Side-chain changes in a nanobody against an AadA C-terminal domain-containing protein

The target was an adenylyltransferase AadA C-terminal domain-containing protein from Actinomycetes, possibly represented here by a single domain.

Target sequence: MLITMVLMGGSSVFGPAAGEVLEPVPREDLRAALLDGVPGLLGEVETDTRNVLLTFARIWSTLVTGRIWSKDEAASWALARLPVEHRAVLVRARSIYLGLEDERWDDLQDAVWEHVGYVRRQIQAVSGSGVGYSG

Starting nanobody (115 residues): QVQLVESGGGLVQAGGSLRLSCAASGFTTPIYDSYWYRQAPGKEREWVAAISSRDGSTEYADSVKGRFTISRDNAKNTVYLQMNSLKPEDTAVYYCYVANYRSYWGQGTQVTVSA

The two are predicted to dock like this:
């Protein structure tokens, strides 16, 4: 029995086939996909602010911890690590997501961009360190 | 009902001082993070200072560092902004902002610094 077929995408029957080429590590594919999504998010900062802020929190928390977090959980994780001056907009994003506030961003546009800049730098620092496997 | 009420604004000459207060009422939980923001005519609202009761941190925008001090009186549930060495570019409406589980703005207090 070629249980090694479970590790392979390359063999032929019921998912895996016998005795064949093995596929790359899934964690590197996840990291690449997360990083590839960052430019698109930057293009939507002002048009889909709530989702951008929560998605940056998900990207950051996933890259650091190796776990997939819900938007609410990722926001809570990020809030525990943010400097105080960068927390306010993420608190609001989470509150809107949970249905506690109506969506509004015209009062905080500069704070949003400062927050995005900070989290981008954290994402870059984690990616630049080359430590891809976390527990 | 949650309310944030700013006071202490006014007209002052450059080099002078003002102390702003933000009295909070109606909160059922402790306030963790409090902020001062300001908005000059025709500009976006900008962050000025922050204080956290979670970790005791304070932070300031570069434009006010060394001149402004944020502080808190937990017994009165009030946040203060001591503004020293005021400059004409500090002229703005100053807003108190609280970010616990929801976000709350005060109504604002006008600060005008004349040359």
């Amino acid at each position: 029995m070629l249980i090694t077929m479970v590790l392979m995408g390359g063999s032929s029957v019921f998912g895996p086939a016998a005795g064949e080429v093995l596929e790359p590590v899934p964690r590197e594919d996840l990291r690449a996909a997360l990083l590839d999504g960052v430019p698109g998010l930057l293009g939507e900062v002002e048009t889909d602010t709530r989702n951008v802020l929560l998605t940056f929190a998900r990207i950051w928390s996933t890259l650091v911890t190796g776990r997939i977090w819900s938007k609410d959980e990722a926001a809570s994780w990020a809030l525990a690590r943010l400097p105080v001056e960068h927390r306010a907009v993420l608190v609001r994003a989470r509150s809107i997501y949970l249905g506690l506030e109506d969506e509004r961003w015209d009062d905080l546009q500069d704070a949003v961009w400062e927050h995005v800049g900070y989290v981008r730098r954290q994402i870059q620092a984690v990616s630049g360190s080359g430590v891809g496997y976390s527990g | 009902q949650v309310q944030l009420v700013e006071s202490g604004g006014g007209l002052v000459q450059a080099g002078g001082s003002l102390r702003l207060s933000c009295a909070a009422s109606g909160f059922t939980t402790p306030i963790y993070d409090s902020y001062w923001y300001r908005q000059a005519p025709g500009k976006e609202r900008e962050w000025v200072a922050a204080i956290s009761s979670r970790d005791g941190s304070t932070e300031y925008a570069d434009s006010v560092k060394g001149r402004f001090t944020i502080s808190r009186d937990n017994a009165k549930n009030t946040v203060y902004l001591q503004m020293n060495s005021l400059k004409p570019e500090d002229t703005a409406v100053y807003y108190c902002y609280v970010a616990n589980y929801r976000s709350y703005w005060g109504q604002g207090t006008q600060v005008t610094v004349s040359a």

Numbering runs sequentially along each chain and follows no antibody scheme. The target site comprised a largely helical stretch from Leu79 to Ser95, loop residues Leu100 and Glu101, and the segment from Asp106 to Ala111. All structures and binding effects were predicted from computer models of the interface, and none was measured. Every change was made in the nanobody and compared with the baseline, the best design up to that point.

Trial 1. Ala99Val + Tyr101Phe, both in CDR3, ranked worse than the starting design. Valine kept alanine's contact with target Val91, and phenylalanine, like tyrosine, only grazed target Ser95 and Leu100. Nearby, binder Ser103 lost its hydrogen bond to target Arg92. The greater hydrophobicity brought no new contacts, and the loss could not be assigned to either change.

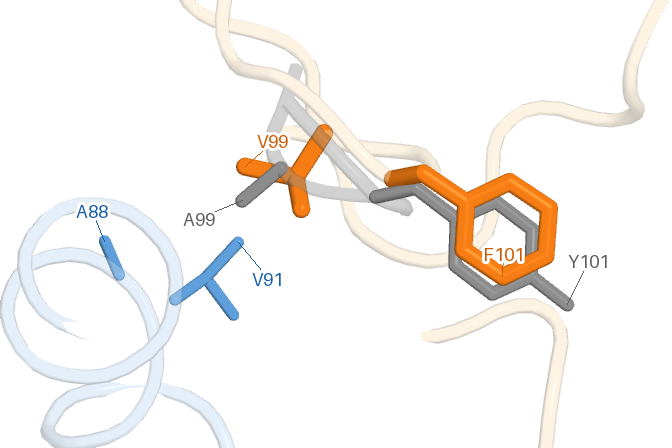
Ala99Val + Tyr101Phe near target Ala88 and Val91, with old side chains in gray, new ones in orange and target residues in blue. In every panel, a dashed line is a polar contact in that particular model; the description keeps to bonds found in a majority of the models.

Trial 2. With Tyr35Gly in CDR1, computed binding went down sharply. The tyrosine had rested against target Val84 and Ala88 and hydrogen-bonded to the Val84 backbone. Glycine has no side chain to do either, and the variant could not be placed reliably on the target.

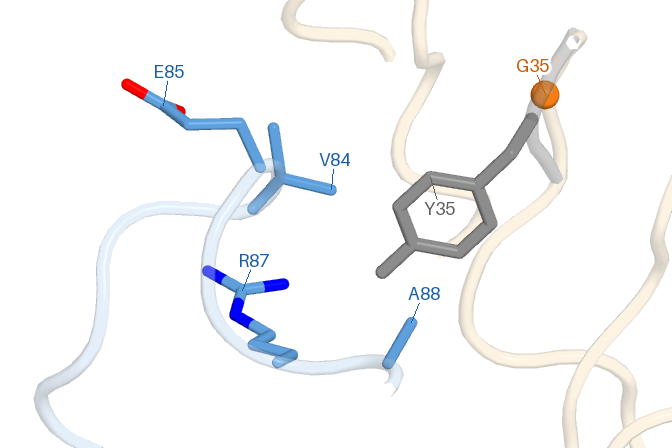
Tyr35Gly overlaid on the baseline pose, with target Val84, Glu85, Arg87 and Ala88.

Trial 3. Tyr35Arg ranked far worse, and its pose was also uncertain. Arginine is long and can donate hydrogen bonds, but a flexible, charged side chain was probably a poor substitute for an aromatic ring against the nonpolar target Val84 and Ala88.

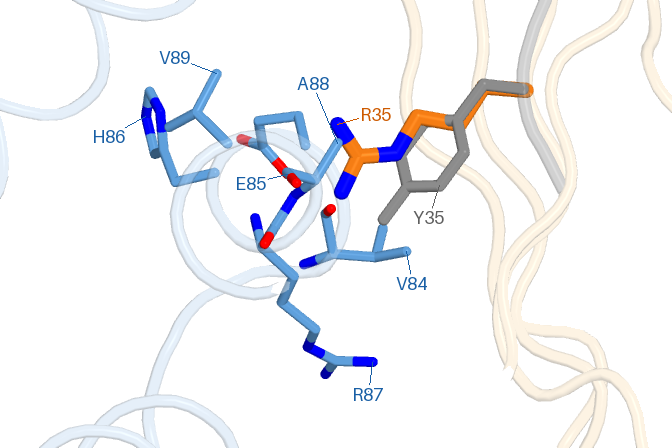
Tyr35Arg overlaid on the baseline pose, with target Val84 through Val89.

Trial 4. For Glu59Lys + Arg102Lys, computed binding went up, and the pair entered the baseline. In CDR2, Glu59 had placed a negative charge beside target Glu85. Lysine turned this into a salt bridge while staying in contact with Val84 and Glu85. In CDR3, Lys102 still lay against target Glu101 but lacked arginine's packing and backbone hydrogen bond with Leu100. The charge reversal was the likelier source of the gain, although the changes were not tested separately.

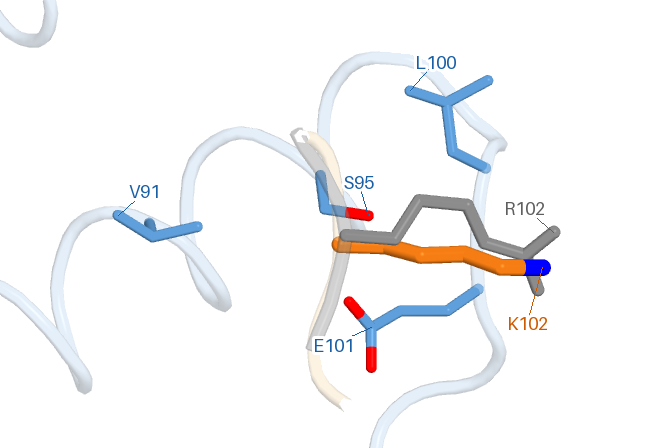
Arg102Lys beside target Val91, Ser95, Leu100 and Glu101.

Trial 5. Ser57Glu in CDR2 ranked better and was carried forward. Serine had only brushed target Val84, whereas glutamate came close to the like charge of target Glu85, normally an unfavorable arrangement. Binder Arg54 gained packing against target Arg87, so a small adjustment of the loop may have helped. The contacts at position 57 itself did not explain the gain.

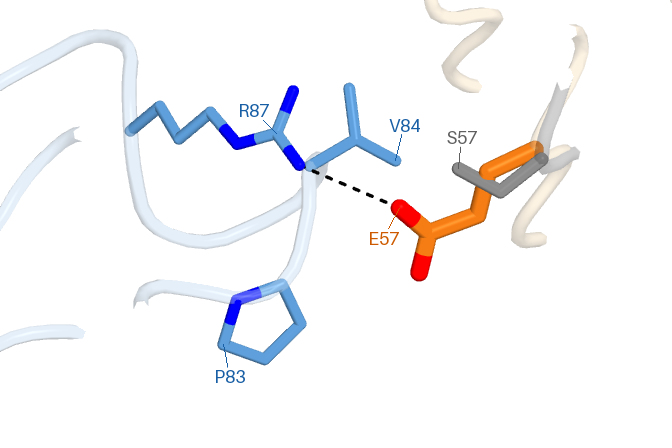
Ser57Glu near target Pro83, Val84 and Arg87.

Trial 6. Lys59Pro ranked far below the baseline. The salt bridge to target Glu85 and the packing against Val84 and Glu85 disappeared, proline made no persistent contact, and the nanobody shifted on the target. Proline also restricts the backbone and lacks an amide hydrogen, so it may have distorted this part of CDR2.

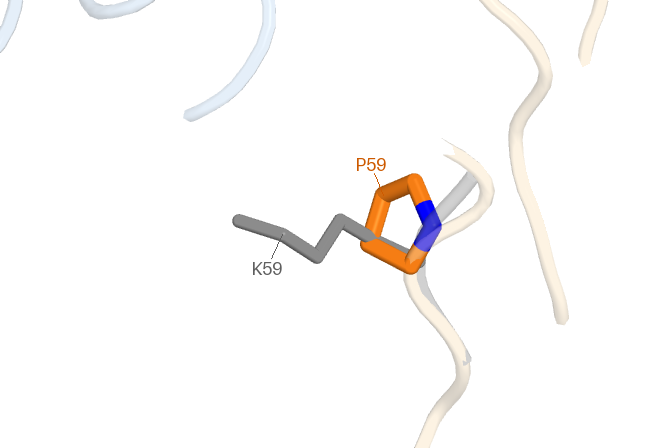
Lys59Pro with the baseline binder overlaid on the new pose and no target residue close enough to draw.

Trial 7. Computed binding went down with Pro30Ser + Glu57Ser. Position 30 in CDR1 had no lasting target contact as either residue. Restoring Ser57 removed the like-charge approach to target Glu85 and added nothing in its place, while binder Ala99 lost contact with target Ala88. The result agreed with the earlier preference for Glu57, but Pro30Ser may also have contributed.

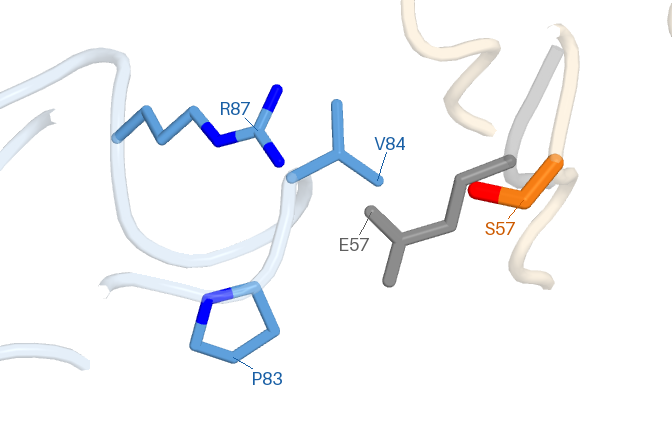
Glu57Ser near target Pro83, Val84 and Arg87.

Trial 8. Tyr35Gln produced a large drop in computed binding. Glutamine still touched target Val84 but lost the backbone hydrogen bond and the Ala88 contact. Binder Ser52 came away from Val84 and Arg87, and binder Arg54 lost its packing against Arg87. CDR3 gained contacts with target Val91 and Arg94, while binder Glu44 approached the like-charged target Asp110. A polar group without the ring apparently could not hold the original arrangement.

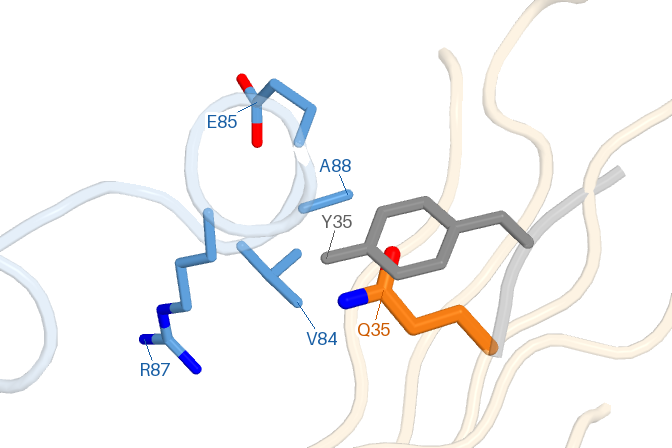
Tyr35Gln with target Val84, Glu85, Arg87 and Ala88.

Trial 9. The CDR2 variant Ser52Asn ranked far worse. Asparagine preserved the contact with target Val84 but not serine's hydrogen bond to target Arg87, and binder Arg54 no longer lay against that arginine. The larger amide probably could not adopt the geometry available to a short hydroxyl side chain.

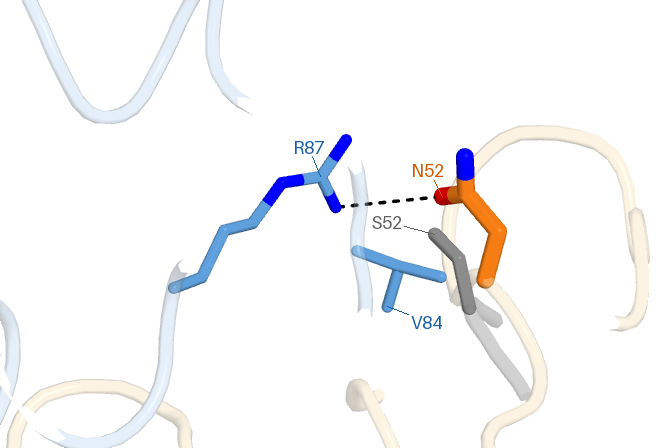
Ser52Asn with target Val84 and Arg87.

Trial 10. Computed binding went down steeply with Tyr35Val. Valine scarcely reached target Val84 and offered no hydroxyl for the backbone hydrogen bond. Binder Tyr37, Arg54 and Ala99 lost their packing against target Leu108, Arg87 and Ala88, respectively. New contacts from framework Glu44 to target Asp107 and Gln109 did not compensate.

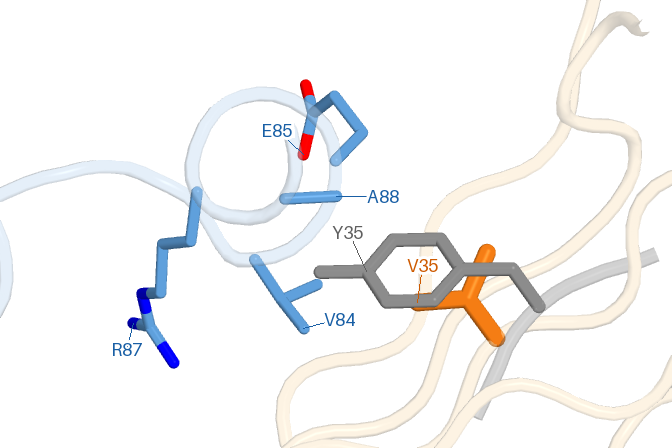
Tyr35Val with target Val84, Glu85, Arg87 and Ala88.

Trial 11. Tyr35Ile likewise ranked far worse. The larger isoleucine did reach target Val84, but the hydrogen bond and Ala88 contact were absent. Binder Tyr37, Arg54 and Ala99 suffered the same losses as with valine, while Glu44 bonded to the backbone of target Gln109 and Asp110. Hydrophobicity alone seemed unable to replace tyrosine's reach, flat ring and hydroxyl.

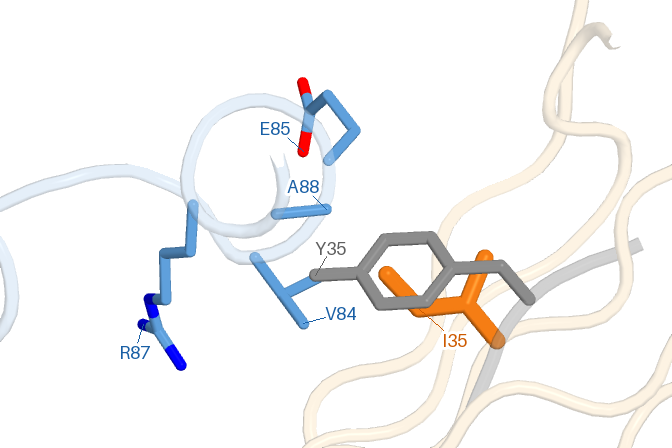
Tyr35Ile with target Val84, Glu85, Arg87 and Ala88.

Trial 12. Lys59Gln ranked worse than the baseline. Neutral glutamine stayed against target Glu85 but lost the salt bridge and the Val84 contact, and binder Glu44 moved near the like charge of target Asp110. This single change suggested that lysine did more than relieve the original repulsion, contributing through its positive charge and long aliphatic stem.

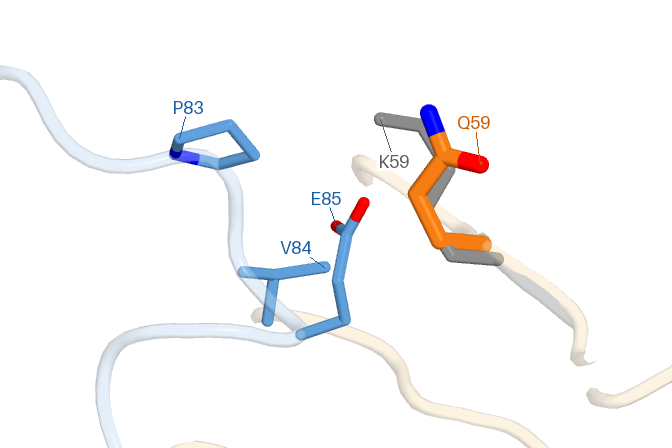
Lys59Gln with target Pro83, Val84 and Glu85.

Trial 13. After Asp33Ala in CDR1, computed binding went down heavily. Aspartate had formed a salt bridge with target Arg87 while touching Val84, and the alanine variant yielded no dependable pose. The carboxylate probably helped fix the nanobody's position on this helix.

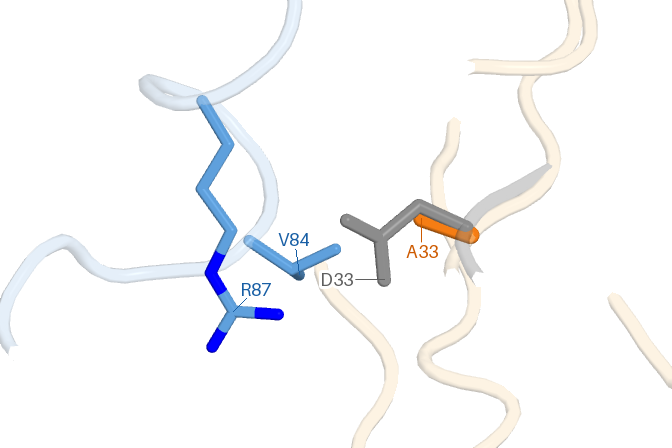
Asp33Ala overlaid on the baseline pose, with target Val84 and Arg87.

Trial 14. Ser103Gly in CDR3 ranked better and joined the baseline. Serine had hydrogen-bonded to target Arg92 and Glu101, whereas glycine made only marginal contact with Glu101. Binder Ala99 also lost its contacts with target Ala88 and Val91, but binder Tyr101 settled against target Leu100. Glycine's backbone freedom may have allowed a more favorable loop shape, though the contacts alone did not account for the gain.

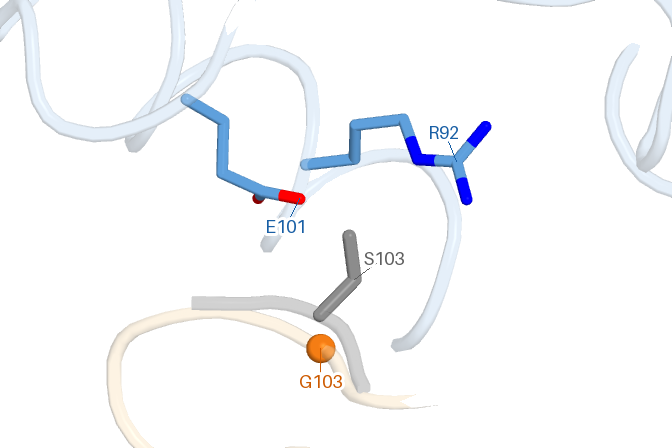
Ser103Gly with target Arg92 and Glu101.

Trial 15. Arg54Gln in CDR2 ranked far worse. Despite their like charges, the binder arginine had lain against target Arg87, and it had hydrogen-bonded to the backbone of target Leu79 and Ala80. The shorter glutamine only skimmed Leu79 and Arg87, and a restored contact between binder Ala99 and target Val91 did not offset this. Arginine's reach and multiple hydrogen-bond donors appeared to outweigh any repulsion.

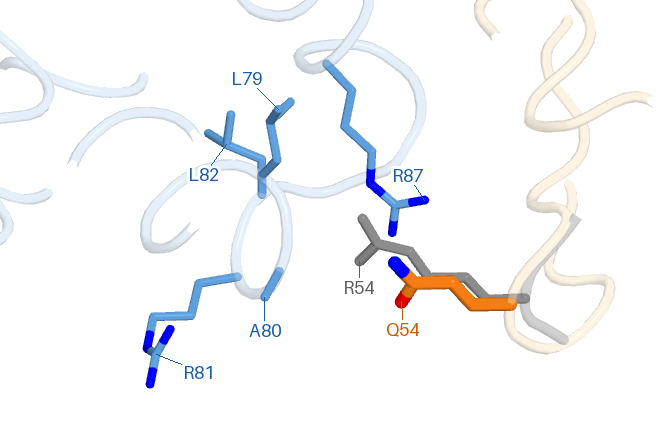
Arg54Gln with target Leu79, Ala80, Arg81, Leu82 and Arg87.

Trial 16. With Tyr35Gly + Ala50Leu, computed binding went far down. Both original side chains, in CDR1 and CDR2, had touched target Val84, and the variant had no trustworthy pose. A larger residue at position 50 did not make up for the missing tyrosine. Since Tyr35Gly alone had already ranked far worse, the effect of leucine itself remained unknown.

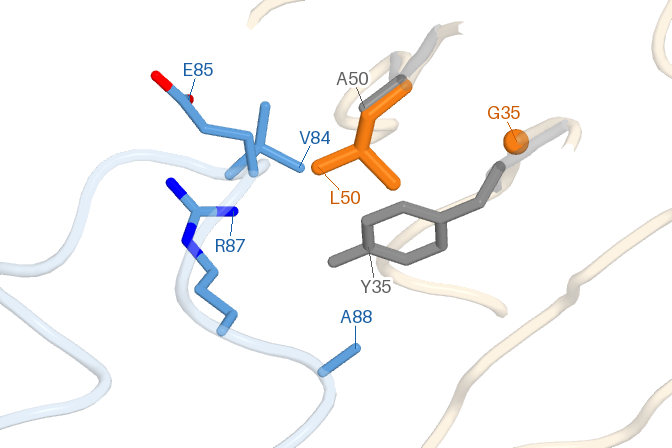
Tyr35Gly + Ala50Leu overlaid on the baseline pose, with target Val84, Glu85, Arg87 and Ala88.

The best design overall came from trial 14 and carried Ser57Glu + Glu59Lys + Arg102Lys + Ser103Gly. It ranked far better than the start and had a confidently predicted interface, in which Lys102 made the hydrogen bond to the target Leu100 backbone originally seen with arginine.

Final nanobody: QVQLVESGGGLVQAGGSLRLSCAASGFTTPIYDSYWYRQAPGKEREWVAAISSRDGETKYADSVKGRFTISRDNAKNTVYLQMNSLKPEDTAVYYCYVANYKGYWGQGTQVTVSA

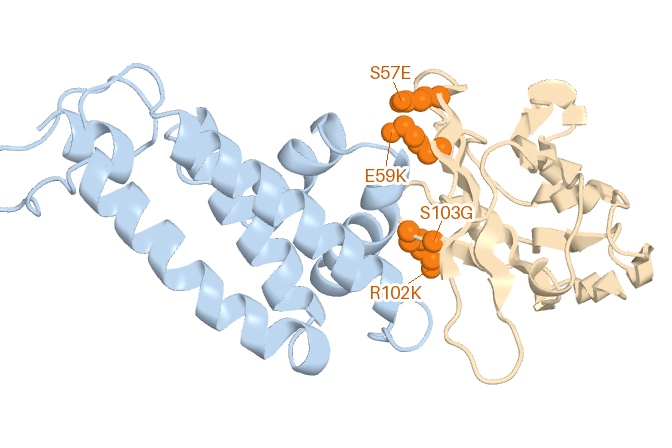
The final complex, with the target in pale blue, the binder in pale orange and side chains that differ from the start as orange spheres.

The predictions favored a binder built around target Val84, Glu85 and Arg87. Tyrosine at binder position 35 covered Val84 and Ala88 and bonded to the target backbone, and every replacement tried ranked far worse. Target Arg87 was best served by an acid at binder position 33 and a small hydroxyl at 52. A long arginine at 54 reached the backbone of target Leu79 and Ala80, and a positive lysine at 59 complemented target Glu85. Glutamate at 57 and glycine at 103 were also preferred, for less certain reasons. Binder Tyr37, Trp47, Tyr97 and Trp105 supplied further aromatic contacts but were never varied.

The models argued against shortening Asp33 or Arg54, enlarging Ser52, removing the ring and hydroxyl of Tyr35, or placing proline or glutamine at 59. Nearby like charges were not by themselves grounds for a change, since the favored Arg54 and Glu57 had each been modelled beside one.